One leucine stands out on this target. It sits on a strand and offers a greasy patch to a binder, yet its neighbors in sequence include lysine and arginine, so a binder has to cover it while coping with a lot of positive charge. The target is zinc finger mym-type protein 1-like protein from Protostomia, and the stretch shown may be only one domain of it. The binder is a 79-residue minibinder.

Target sequence: MAFTVRQSLLKCIRKAKYYDLMFDSTPDQAHREQMSEVVRYVEIDFEKKTLRVKEYFLCFIQISQKNAESLVEDILKQLEKDEMELQDCRSQCYDNVAVMAKHRSGVCQRISEKNNLVMFVKCNNHSLNLMGMQPNRIQ
Starting binder sequence: PLPPAFREANAPEGDPSIGRYYALFADGGREAVLLSDPEAARRNPRLRRANRRQLRRLLRRTRDPEDREALRDALRYLR

This is the structural model for those sequences.
Amino acid sequence: MAFTVRQSLLKCIRKAKYYDLMFDSTPDQAHREQMSEVVRYVEIDFEKKTLRVKEYFLCFIQISQKNAESLVEDILKQLEKDEMELQDCRSQCYDNVAVMAKHRSGVCQRISEKNNLVMFVKCNNHSLNLMGMQPNRIQ
Amino acid sequence: PLPPAFREANAPEGDPSIGRYYALFADGGREAVLLSDPEAARRNPRLRRANRRQLRRLLRRTRDPEDREALRDALRYLR
């Protein structure tokens, strides 16, 4: 069931054209850091000519090494695995990921070299969406 | 102010922090240009140029005069 729901979600994201990524740290009892990846995208109803913002947890990303180059690789590998084009991403935020506090500028620089349309935002505008939002309540 | 032809994404009730996504529909409603935060796009030259490119591409395919005028309004907004 979780696999089927995840694959349905990925189809919706790929269809939506643009997406935003929100990363948040997670507790890791094994002393390894993970970050949760939440995706935000816009669902377009062409018949009604309406738009709806959708926001869902997508997966956990294991943090391989604590440097900017490795963090970018971890993020891009996950996007590639999920067949999400970096070129379609329009924003990312990392404010609650402790390892990003040290490496944010290096991560942002490296991602911008690959897609200069990505806005790197503070999650304050999105923190309500990350910490307690459920898909049903967004709608 | 945003041109009136833009459709704003519906936010959940009581959650004003949902992002500013807008669409402009054209080609009889079969096509749309999705703009993430068009006010921020006006301040960011790279996003402004990308959004203008998308609008010009759609304008070339659009026949309906009202849709064409809406697309021109959007291009003026992103001047």

That leucine is target Leu51. In the starting design, binder Ala9, Ala23 and Phe25 all packed against it, with Phe25 also covering target Ile44, Phe46 and Lys49. Binder Tyr21 hydrogen-bonded to target Asp20 and packed on Arg40 and Val42. On the binder's second helix, Leu47 and Ala50 met target Leu117, while Arg46 met Asn116.

Nothing here was measured: the structures are models, and each edit's effect was read from how favorably a structure predictor judged the interface. Each mutant below was made from the working design, meaning the best one so far.

Mutant 1: Ser36→Pro

Ser36 sits on the binder's second strand, and this edit made it proline. It is expected to leave affinity about where it was, so the working design stayed unchanged. The serine had only grazed target Arg90, and the proline made no steady contact. Elsewhere, Pro12 picked up packing on target Val53 and Ile18 on Asp20, while Gln54 lost its hydrogen bond to Tyr18. The likely reason for the small effect is that the serine had little contact to lose.

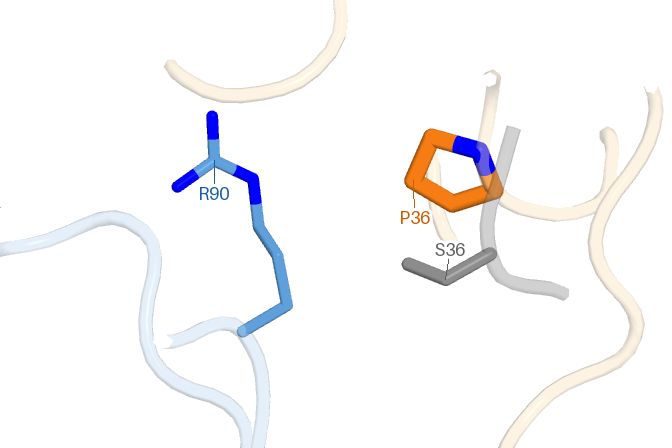
Close-up of Ser36→Pro near target Arg90, with the old side chain in gray, the new one in orange and the target's residue in blue. Dashes in these pictures mark polar contacts in a single prediction; the text counts only contacts that most of the models share.

Mutant 2: Tyr22→Arg

This edit put arginine in place of Tyr22, on the binder's first strand. Affinity is expected to fall sharply, and the edit was dropped. The tyrosine had touched target Leu51 only lightly. With arginine the model settled on no reliable pose, so there are no new contacts to interpret. A charged group is a poor match for a leucine, which may be part of the answer, but so light a contact doesn't account for so large a loss.

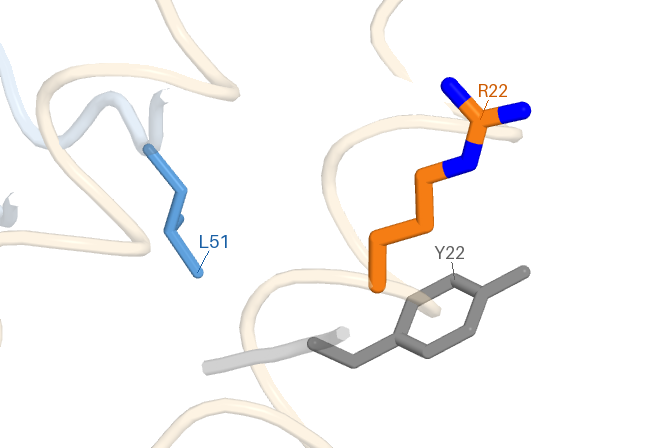
Close-up of Tyr22→Arg near target Leu51, with the mutant laid onto the earlier design's pose.

Mutant 3: Arg7→Ser

Here a loop residue, Arg7, became serine. The edit is expected to reduce affinity, though not as drastically as the previous one, and it wasn't kept. Arg7 had made slight contact with target Lys49 and Leu51. The mutant's placement was too uncertain to say what the serine did. Serine is much shorter, so it probably gave up reach toward the target, but the old contacts were too weak to prove the point.

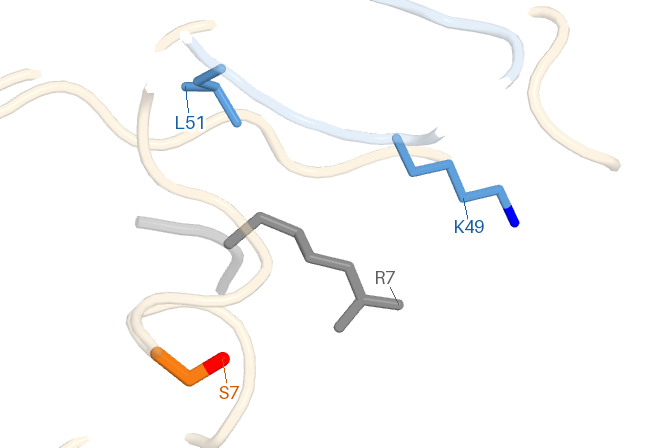
Close-up of Arg7→Ser near target Lys49 and Leu51, with the mutant laid onto the earlier design's pose.

Mutant 4: Gly19→Arg + Phe25→Met

Two edits went in together, one at loop residue Gly19 and one at Phe25 on the first strand. The pair is expected to reduce affinity severely, so neither edit was carried forward. Gly19 had only skimmed target Arg40, whereas Phe25 had packed on Ile44, Phe46, Lys49 and Leu51. No dependable pose came out for the mutant. Losing the aromatic ring could have hurt, as could placing arginine near another arginine, and this mutant can't separate the two.

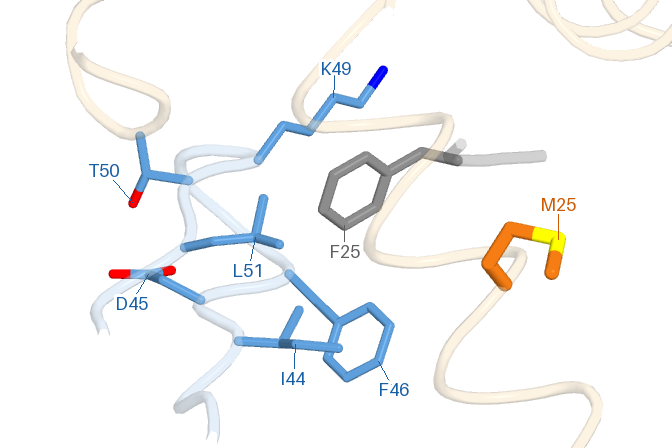
Close-up of the Phe25→Met edit near target Ile44, Phe46, Lys49 and Leu51, with the mutant laid onto the earlier design's pose.

Mutant 5: Gly29→Tyr + Leu47→Met

This pair changed Gly29, in a loop, and Leu47, on the second helix. A large drop in affinity is expected, and the working design stood. Gly29 had lightly touched target Phe46 and Lys49, while Leu47 had packed on Leu117 and Met119. Again the predicted pose couldn't be trusted. Tyrosine is far bulkier than glycine, so crowding is a plausible cause, but the methionine edit came along with it and the blame can't be assigned.

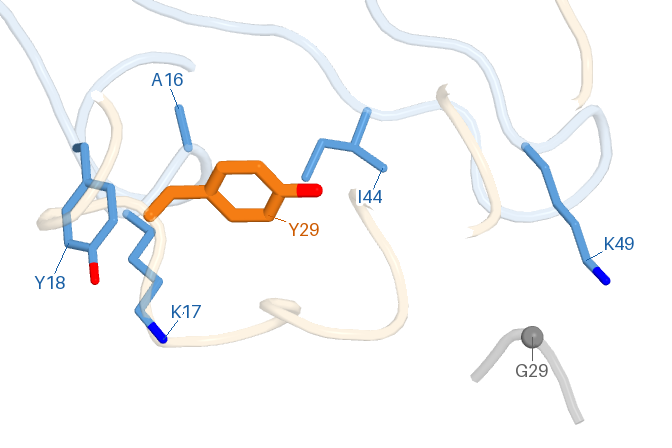
Close-up of the Gly29→Tyr edit near target Lys17, Tyr18, Ile44 and Lys49, with the mutant laid onto the earlier design's pose.

Mutant 6: Arg30→Tyr

Arg30, at the second strand, was changed to tyrosine. The edit is expected to reduce affinity by a wide margin and was discarded. Before the change, Arg30 did little more than brush target Phe46. Afterward the model offered no pose firm enough to read. The contacts don't explain this one: on paper, a tyrosine near a phenylalanine looks reasonable.

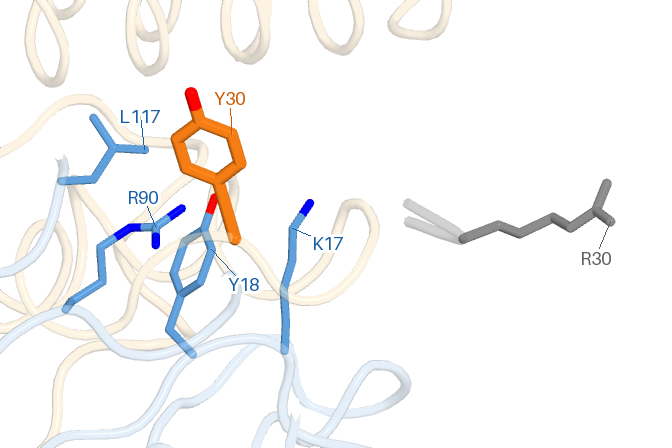
Close-up of Arg30→Tyr near target Lys17, Tyr18, Arg90 and Leu117, with the mutant laid onto the earlier design's pose.

Mutant 7: Ala9→Met

In this mutant Ala9, a loop residue facing target Leu51, became methionine. Predicted affinity dropped a long way, so the alanine stayed. Ala9 had packed directly on Leu51. Methionine is also nonpolar, so greasiness alone wasn't the issue. Its extra length may simply have been too much for the space, though without a confident pose that remains a guess.

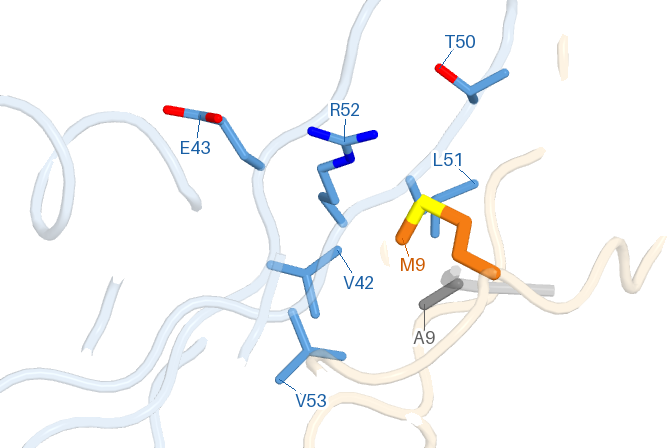
Close-up of Ala9→Met near target Leu51, Arg52 and Val53, with the mutant laid onto the earlier design's pose.

Mutant 8: Phe25→Ala

Phe25 came up again, this time alone and cut back to alanine. The edit is expected to reduce affinity greatly, and it was rejected. The phenylalanine had lain against target Ile44, Phe46, Lys49 and Leu51, and no reliable pose survived its removal. The probable reason is the loss of a large nonpolar surface. This shows that shrinking position 25 is costly by itself, but it doesn't settle how much the earlier methionine contributed.

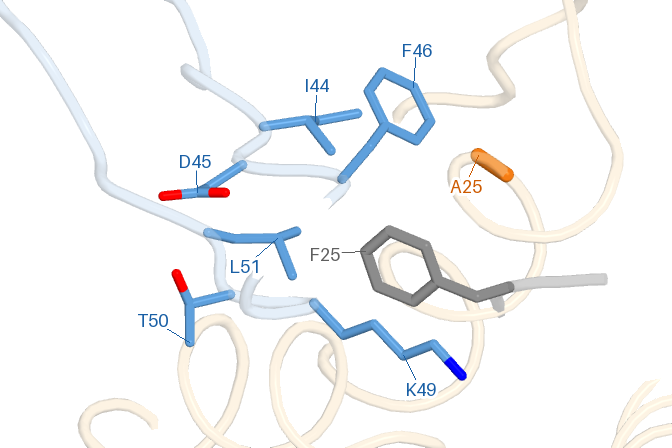
Close-up of Phe25→Ala near target Ile44, Phe46, Lys49 and Leu51, with the mutant laid onto the earlier design's pose.

Mutant 9: Ala50→Asp

Ala50, on the second helix, was replaced by aspartate. This edit is expected to enhance affinity, and it became part of the working design. The alanine had packed on target Leu117. The aspartate instead formed a hydrogen bond to Tyr18 and a salt bridge with Arg90, and binder Tyr21 now packed on Tyr18 as well. The likely gain is charge pairing: a negative group met a positive one that the alanine couldn't engage.

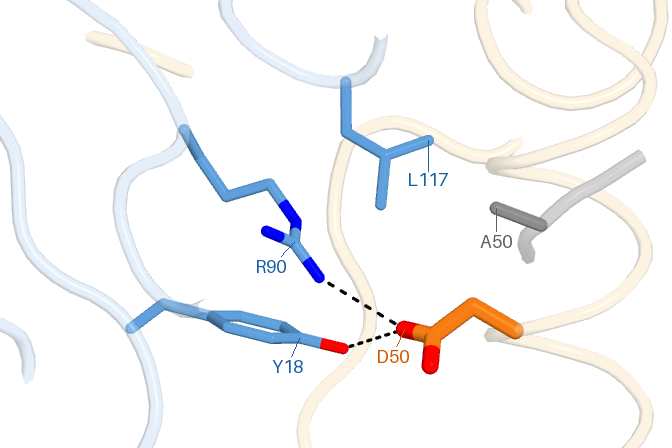
Close-up of Ala50→Asp near target Tyr18, Arg90 and Leu117.

Mutant 10: Ile18→Arg

Starting from the design with Asp50, this edit turned Ile18, in a loop, into arginine. It too is expected to enhance affinity and was carried forward. Ile18 had been packing on target Arg40, while the new arginine held no steady contact at all. The gains were nearby: Asn10 packed on target Arg52 and made a backbone-to-backbone hydrogen bond with Val53, and Ala11 packed on Val53. Gln54 lost its hydrogen bond to Tyr18. The improvement may come from those loop contacts, but why arginine would bring them about isn't clear.

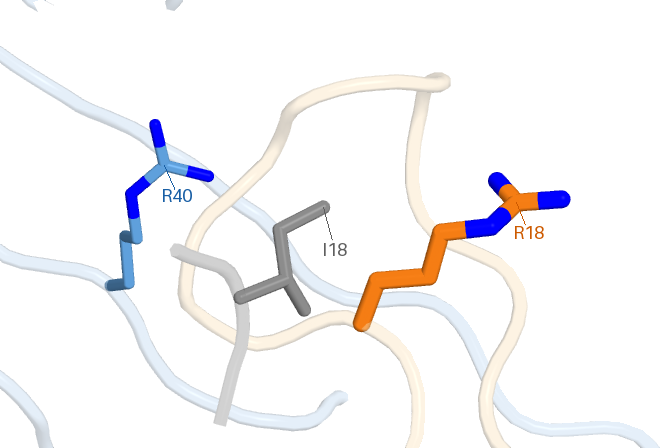
Close-up of Ile18→Arg near target Arg40.

Mutant 11: Ala23→Trp + Leu35→Tyr

Two strand residues changed at once, Ala23 on the first strand and Leu35 on the second. The combination is expected to reduce affinity heavily, and the working design was kept. Ala23 had packed on target Leu51, and the tryptophan still did. Leu35 had only grazed Tyr18, and the tyrosine had no steady contact. The binder, however, ended up in a different pose. Tryptophan's bulk is a reasonable suspect, but the edits weren't tested separately.

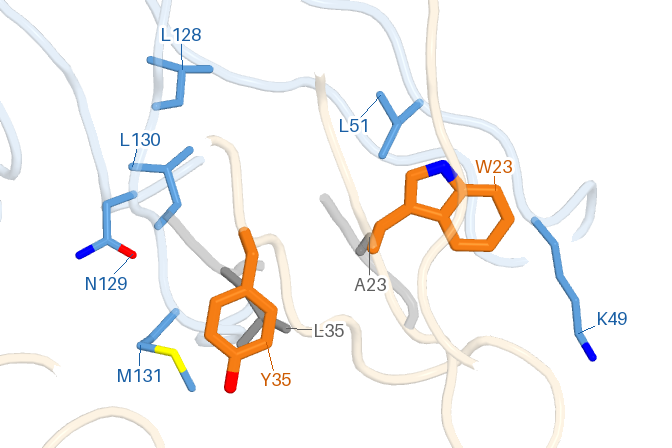
Close-up of Ala23→Trp and Leu35→Tyr near target Lys49, Leu51 and Leu128 to Met131, with the old binder laid onto the new pose.

Mutant 12: Ser17→Arg

This edit replaced Ser17, a loop residue, with arginine. Affinity is expected to suffer badly, so the serine remained. Ser17 had hydrogen-bonded to target Asp20 and packed on Val53, and the arginine kept neither contact. The damage spread: Asn10 came off Arg52, Pro16 came off Arg40, and Arg20 lost its salt bridge with Asp20. An arginine near an aspartate sounds attractive, but the side chain was probably too large for the place a serine had filled.

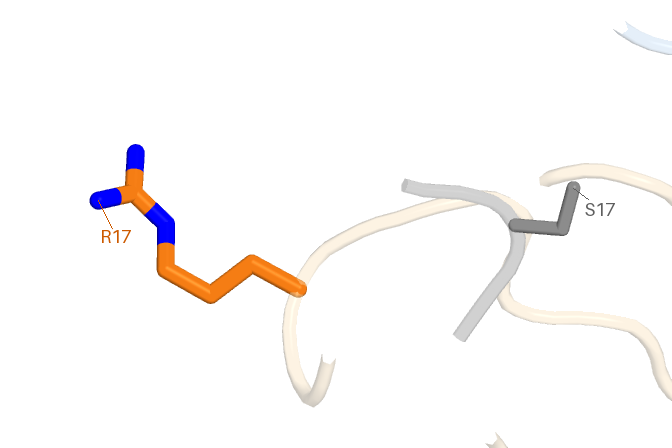
Close-up of Ser17→Arg, with the old binder laid onto the new pose and no target residue close enough to be drawn.

Mutant 13: Asn10→Phe

Asn10, in the same loop region, became phenylalanine. The edit is expected to reduce affinity, and it was set aside. Asn10 had made backbone-to-backbone hydrogen bonds with target Leu51 and Val53 and had packed on Arg52. The phenylalanine made no steady contact and the pose shifted. Arg7 lost its hydrogen bond to the backbone of Lys49, Ala9 left Leu51 and Ala11 left Val53, with only Ala32 gaining, on Ile44. Those backbone bonds don't involve the asparagine side chain, so the bulkier residue probably displaced the loop.

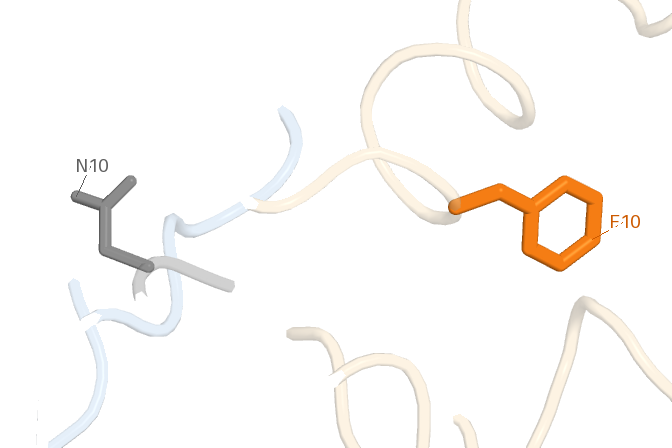
Close-up of Asn10→Phe, with the old binder laid onto the new pose and no target residue close enough to be drawn.

Mutant 14: Asp15→Ser + Arg46→Glu

This mutant paired a loop edit, Asp15 to serine, with a second-helix edit, Arg46 to glutamate. Together they are expected to enhance affinity, and both entered the working design. Asp15 had packed on and formed a salt bridge with target Arg40, but it also sat near Glu55, which carries the same charge. Ser15 only touched Arg40 lightly, while Ser17 gained a hydrogen bond to it. Glu46 kept the hydrogen bond to Asn116 and the packing there, but not Arg46's contact with Leu117. Binder Arg57 now lay close to Lys17, a like-charge pairing. Relief from Glu55 may have helped, but the two edits can't be credited separately.

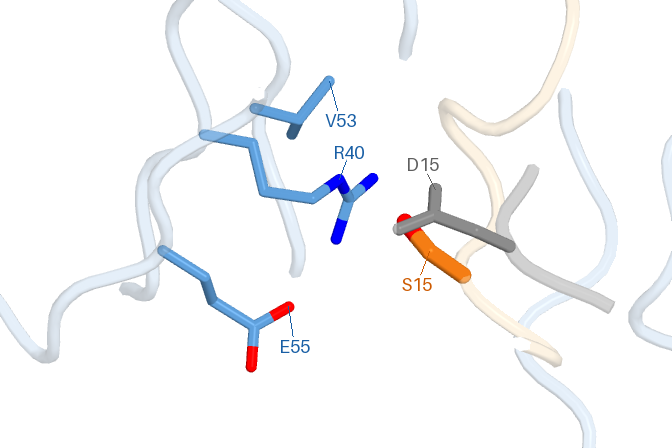
Close-up of the Asp15→Ser edit near target Arg40, Val53 and Glu55.

Mutant 15: Ser15→Glu

The new Ser15 was then changed to glutamate. This is expected to reduce affinity strongly, so the serine stayed. Despite its charge, the glutamate made no steady contact with target Arg40. The pose shifted, and Asn10, Ala11 and Pro16 lost their packing on Arg52, Val53 and Arg40. Pro12 gained contact with Val53 and Leu47 with Met119, which evidently didn't compensate. Glutamate's greater size may have disturbed the loop, though the contacts can't confirm it.

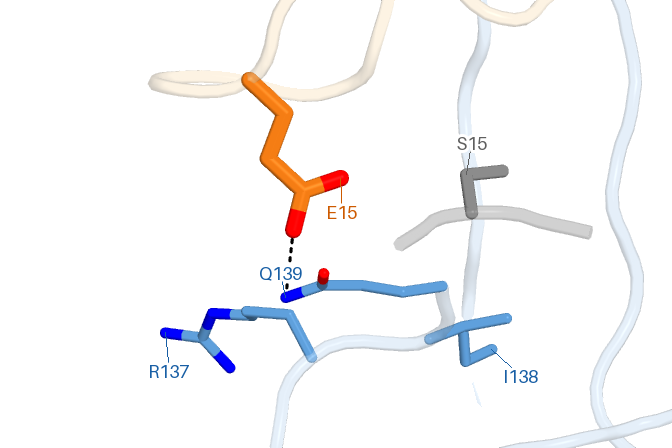
Close-up of Ser15→Glu near target Arg137, Ile138 and Gln139, with the old binder laid onto the new pose.

Mutant 16: Ser36→Pro

The first edit was tried again on the changed background, with Ser36 on the second strand becoming proline. Once more, hardly any change in affinity is expected, and the serine was retained. By now Ser36 packed on target Tyr18 and Arg90, and the proline did the same. Asn10 lost its packing on Arg52 and Tyr21 its packing on Tyr18. Since the contacts at position 36 itself were preserved, a near-neutral result is unsurprising.

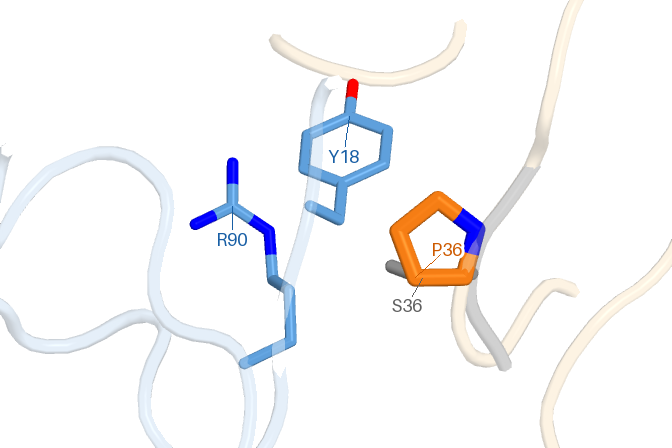
Close-up of Ser36→Pro near target Tyr18 and Arg90.

Mutant 17: Ala9→Gly

Ala9 was revisited, this time trimmed to glycine. The edit is expected to reduce affinity by a large amount, and the alanine held its place. Instead of packing on target Leu51, the glycine only skimmed Leu51 and Val53. The pose shifted, Asn10 lost its packing on Arg52 and its backbone bond with Val53, and Ala11 lost Val53. Glycine has no side chain to press on the leucine, which probably matters here. With the methionine result, this suggests that alanine's size suits the position.

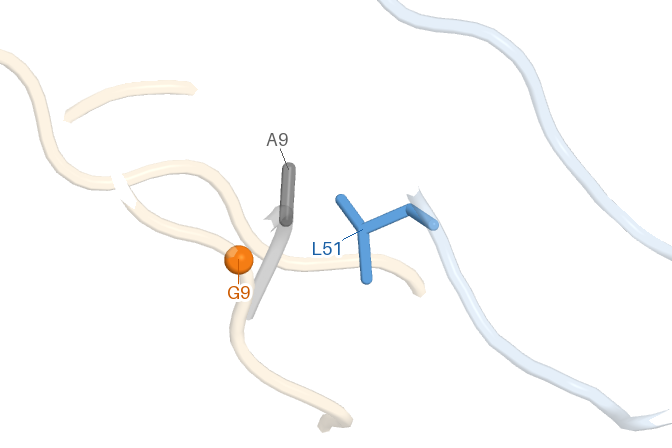
Close-up of Ala9→Gly near target Leu51, with the old binder laid onto the new pose.

Mutant 18: Ser17→Trp

Ser17, in the loop, was tested with tryptophan. A steep loss of affinity is expected, so this edit was not adopted. The serine had hydrogen-bonded to target Asp20 and Arg40 and packed on Val53. The tryptophan found plenty to touch, packing on Met22, Arg40, Ser91 and Val121, but the serine's hydrogen bonds were gone. So were the packing of Asn10 on Arg52, Ala11 on Val53 and Pro16 on Arg40. As with arginine, the side chain was probably too big for this spot.

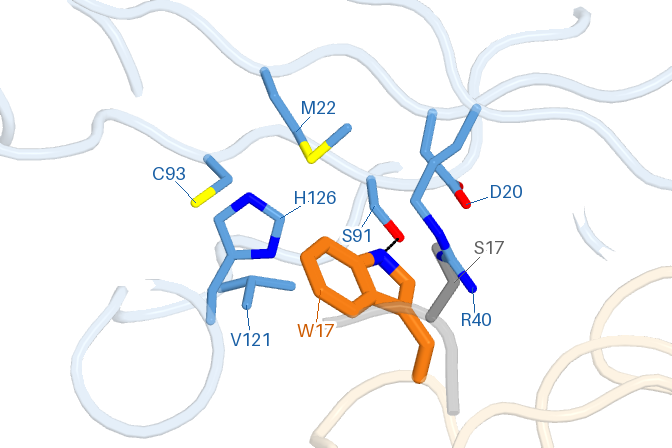
Close-up of Ser17→Trp near target Asp20, Met22, Arg40, Ser91 and Val121.

Mutant 19: Gly28→Thr

The edit here changed Gly28, in the loop between the binder's two strands, to threonine. It is expected to reduce affinity markedly, and the glycine stayed. Gly28 had barely met target Lys49, and the threonine had no steady contact. The pose shifted, and Asn10 lost its backbone bonds with Leu51 and Val53 as well as its packing on Arg52. The turn may not tolerate a side chain there, but the contacts alone don't show why.

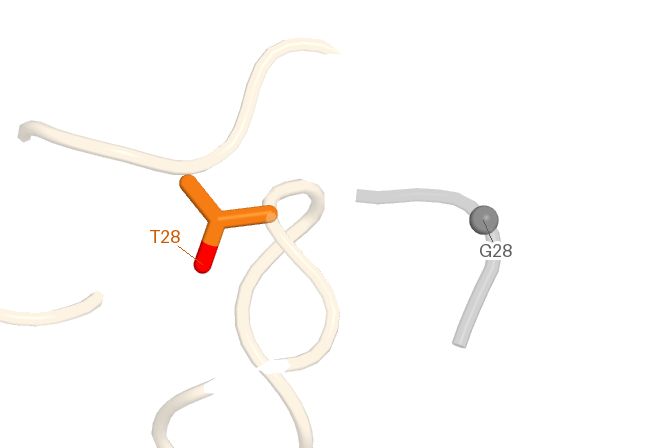
Close-up of Gly28→Thr, with the old binder laid onto the new pose and no target residue close enough to be drawn.

The best design overall

The best design was the one from mutant 14, which carried Asp15→Ser, Ile18→Arg, Arg46→Glu and Ala50→Asp. Its affinity is predicted to be far higher than the starting design's, though whether it truly binds is unknown.

Final binder sequence: PLPPAFREANAPEGSPSRGRYYALFADGGREAVLLSDPEAARRNPELRRDNRRQLRRLLRRTRDPEDREALRDALRYLR

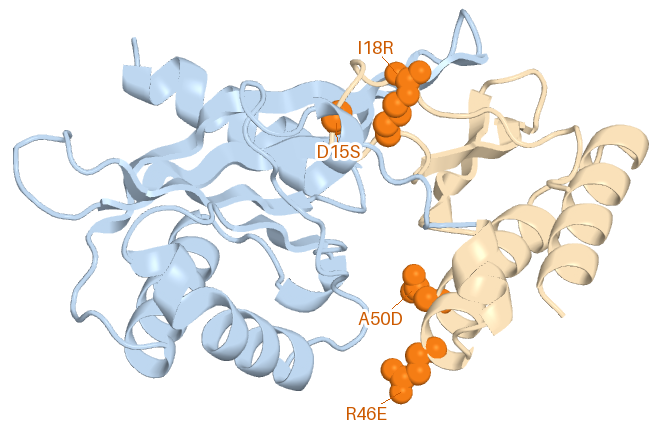
The whole final complex, with the target in pale blue, the binder in pale orange and the side chains that differ from the start as orange spheres.

What this target wants from a binder

The predictions favor close, nonpolar cover over target Leu51 and its neighbors. Position 9 wants alanine, since both a longer and a shorter side chain did badly. Position 25 wants a large aromatic: cutting it to alanine was costly, and methionine failed too, though only alongside another edit. Ala23 also packs on Leu51, but its one replacement was tested in a pair.

The loop at positions 10 and 11 runs along target Leu51 to Val53, partly through backbone hydrogen bonds, and phenylalanine at 10 upset it. Position 17 favors a small polar residue that can reach Asp20 and Arg40, as serine does, because arginine and tryptophan both failed. Serine also served better than glutamate at 15.

Around Tyr18 and Arg90, a negative side chain at position 50 is the clearest single gain. Glutamate at 46 keeps the contact with Asn116, but its own share of the benefit is unproven. Arginine at 18 helped without touching the target steadily, so it is a weaker lesson to generalize. Position 36 accepts serine or proline. Arg20 and Tyr21 both engage Asp20 in the final model, but neither was varied, so their importance is only inferred.

What to avoid, on these predictions, is bulk in the tight loop positions, a side chain at Gly28, and the loss of Tyr22, Arg7 or Arg30. Those last three barely touched the target, yet replacing them still carried a predicted cost, a reminder that a contact list doesn't capture everything an interface depends on.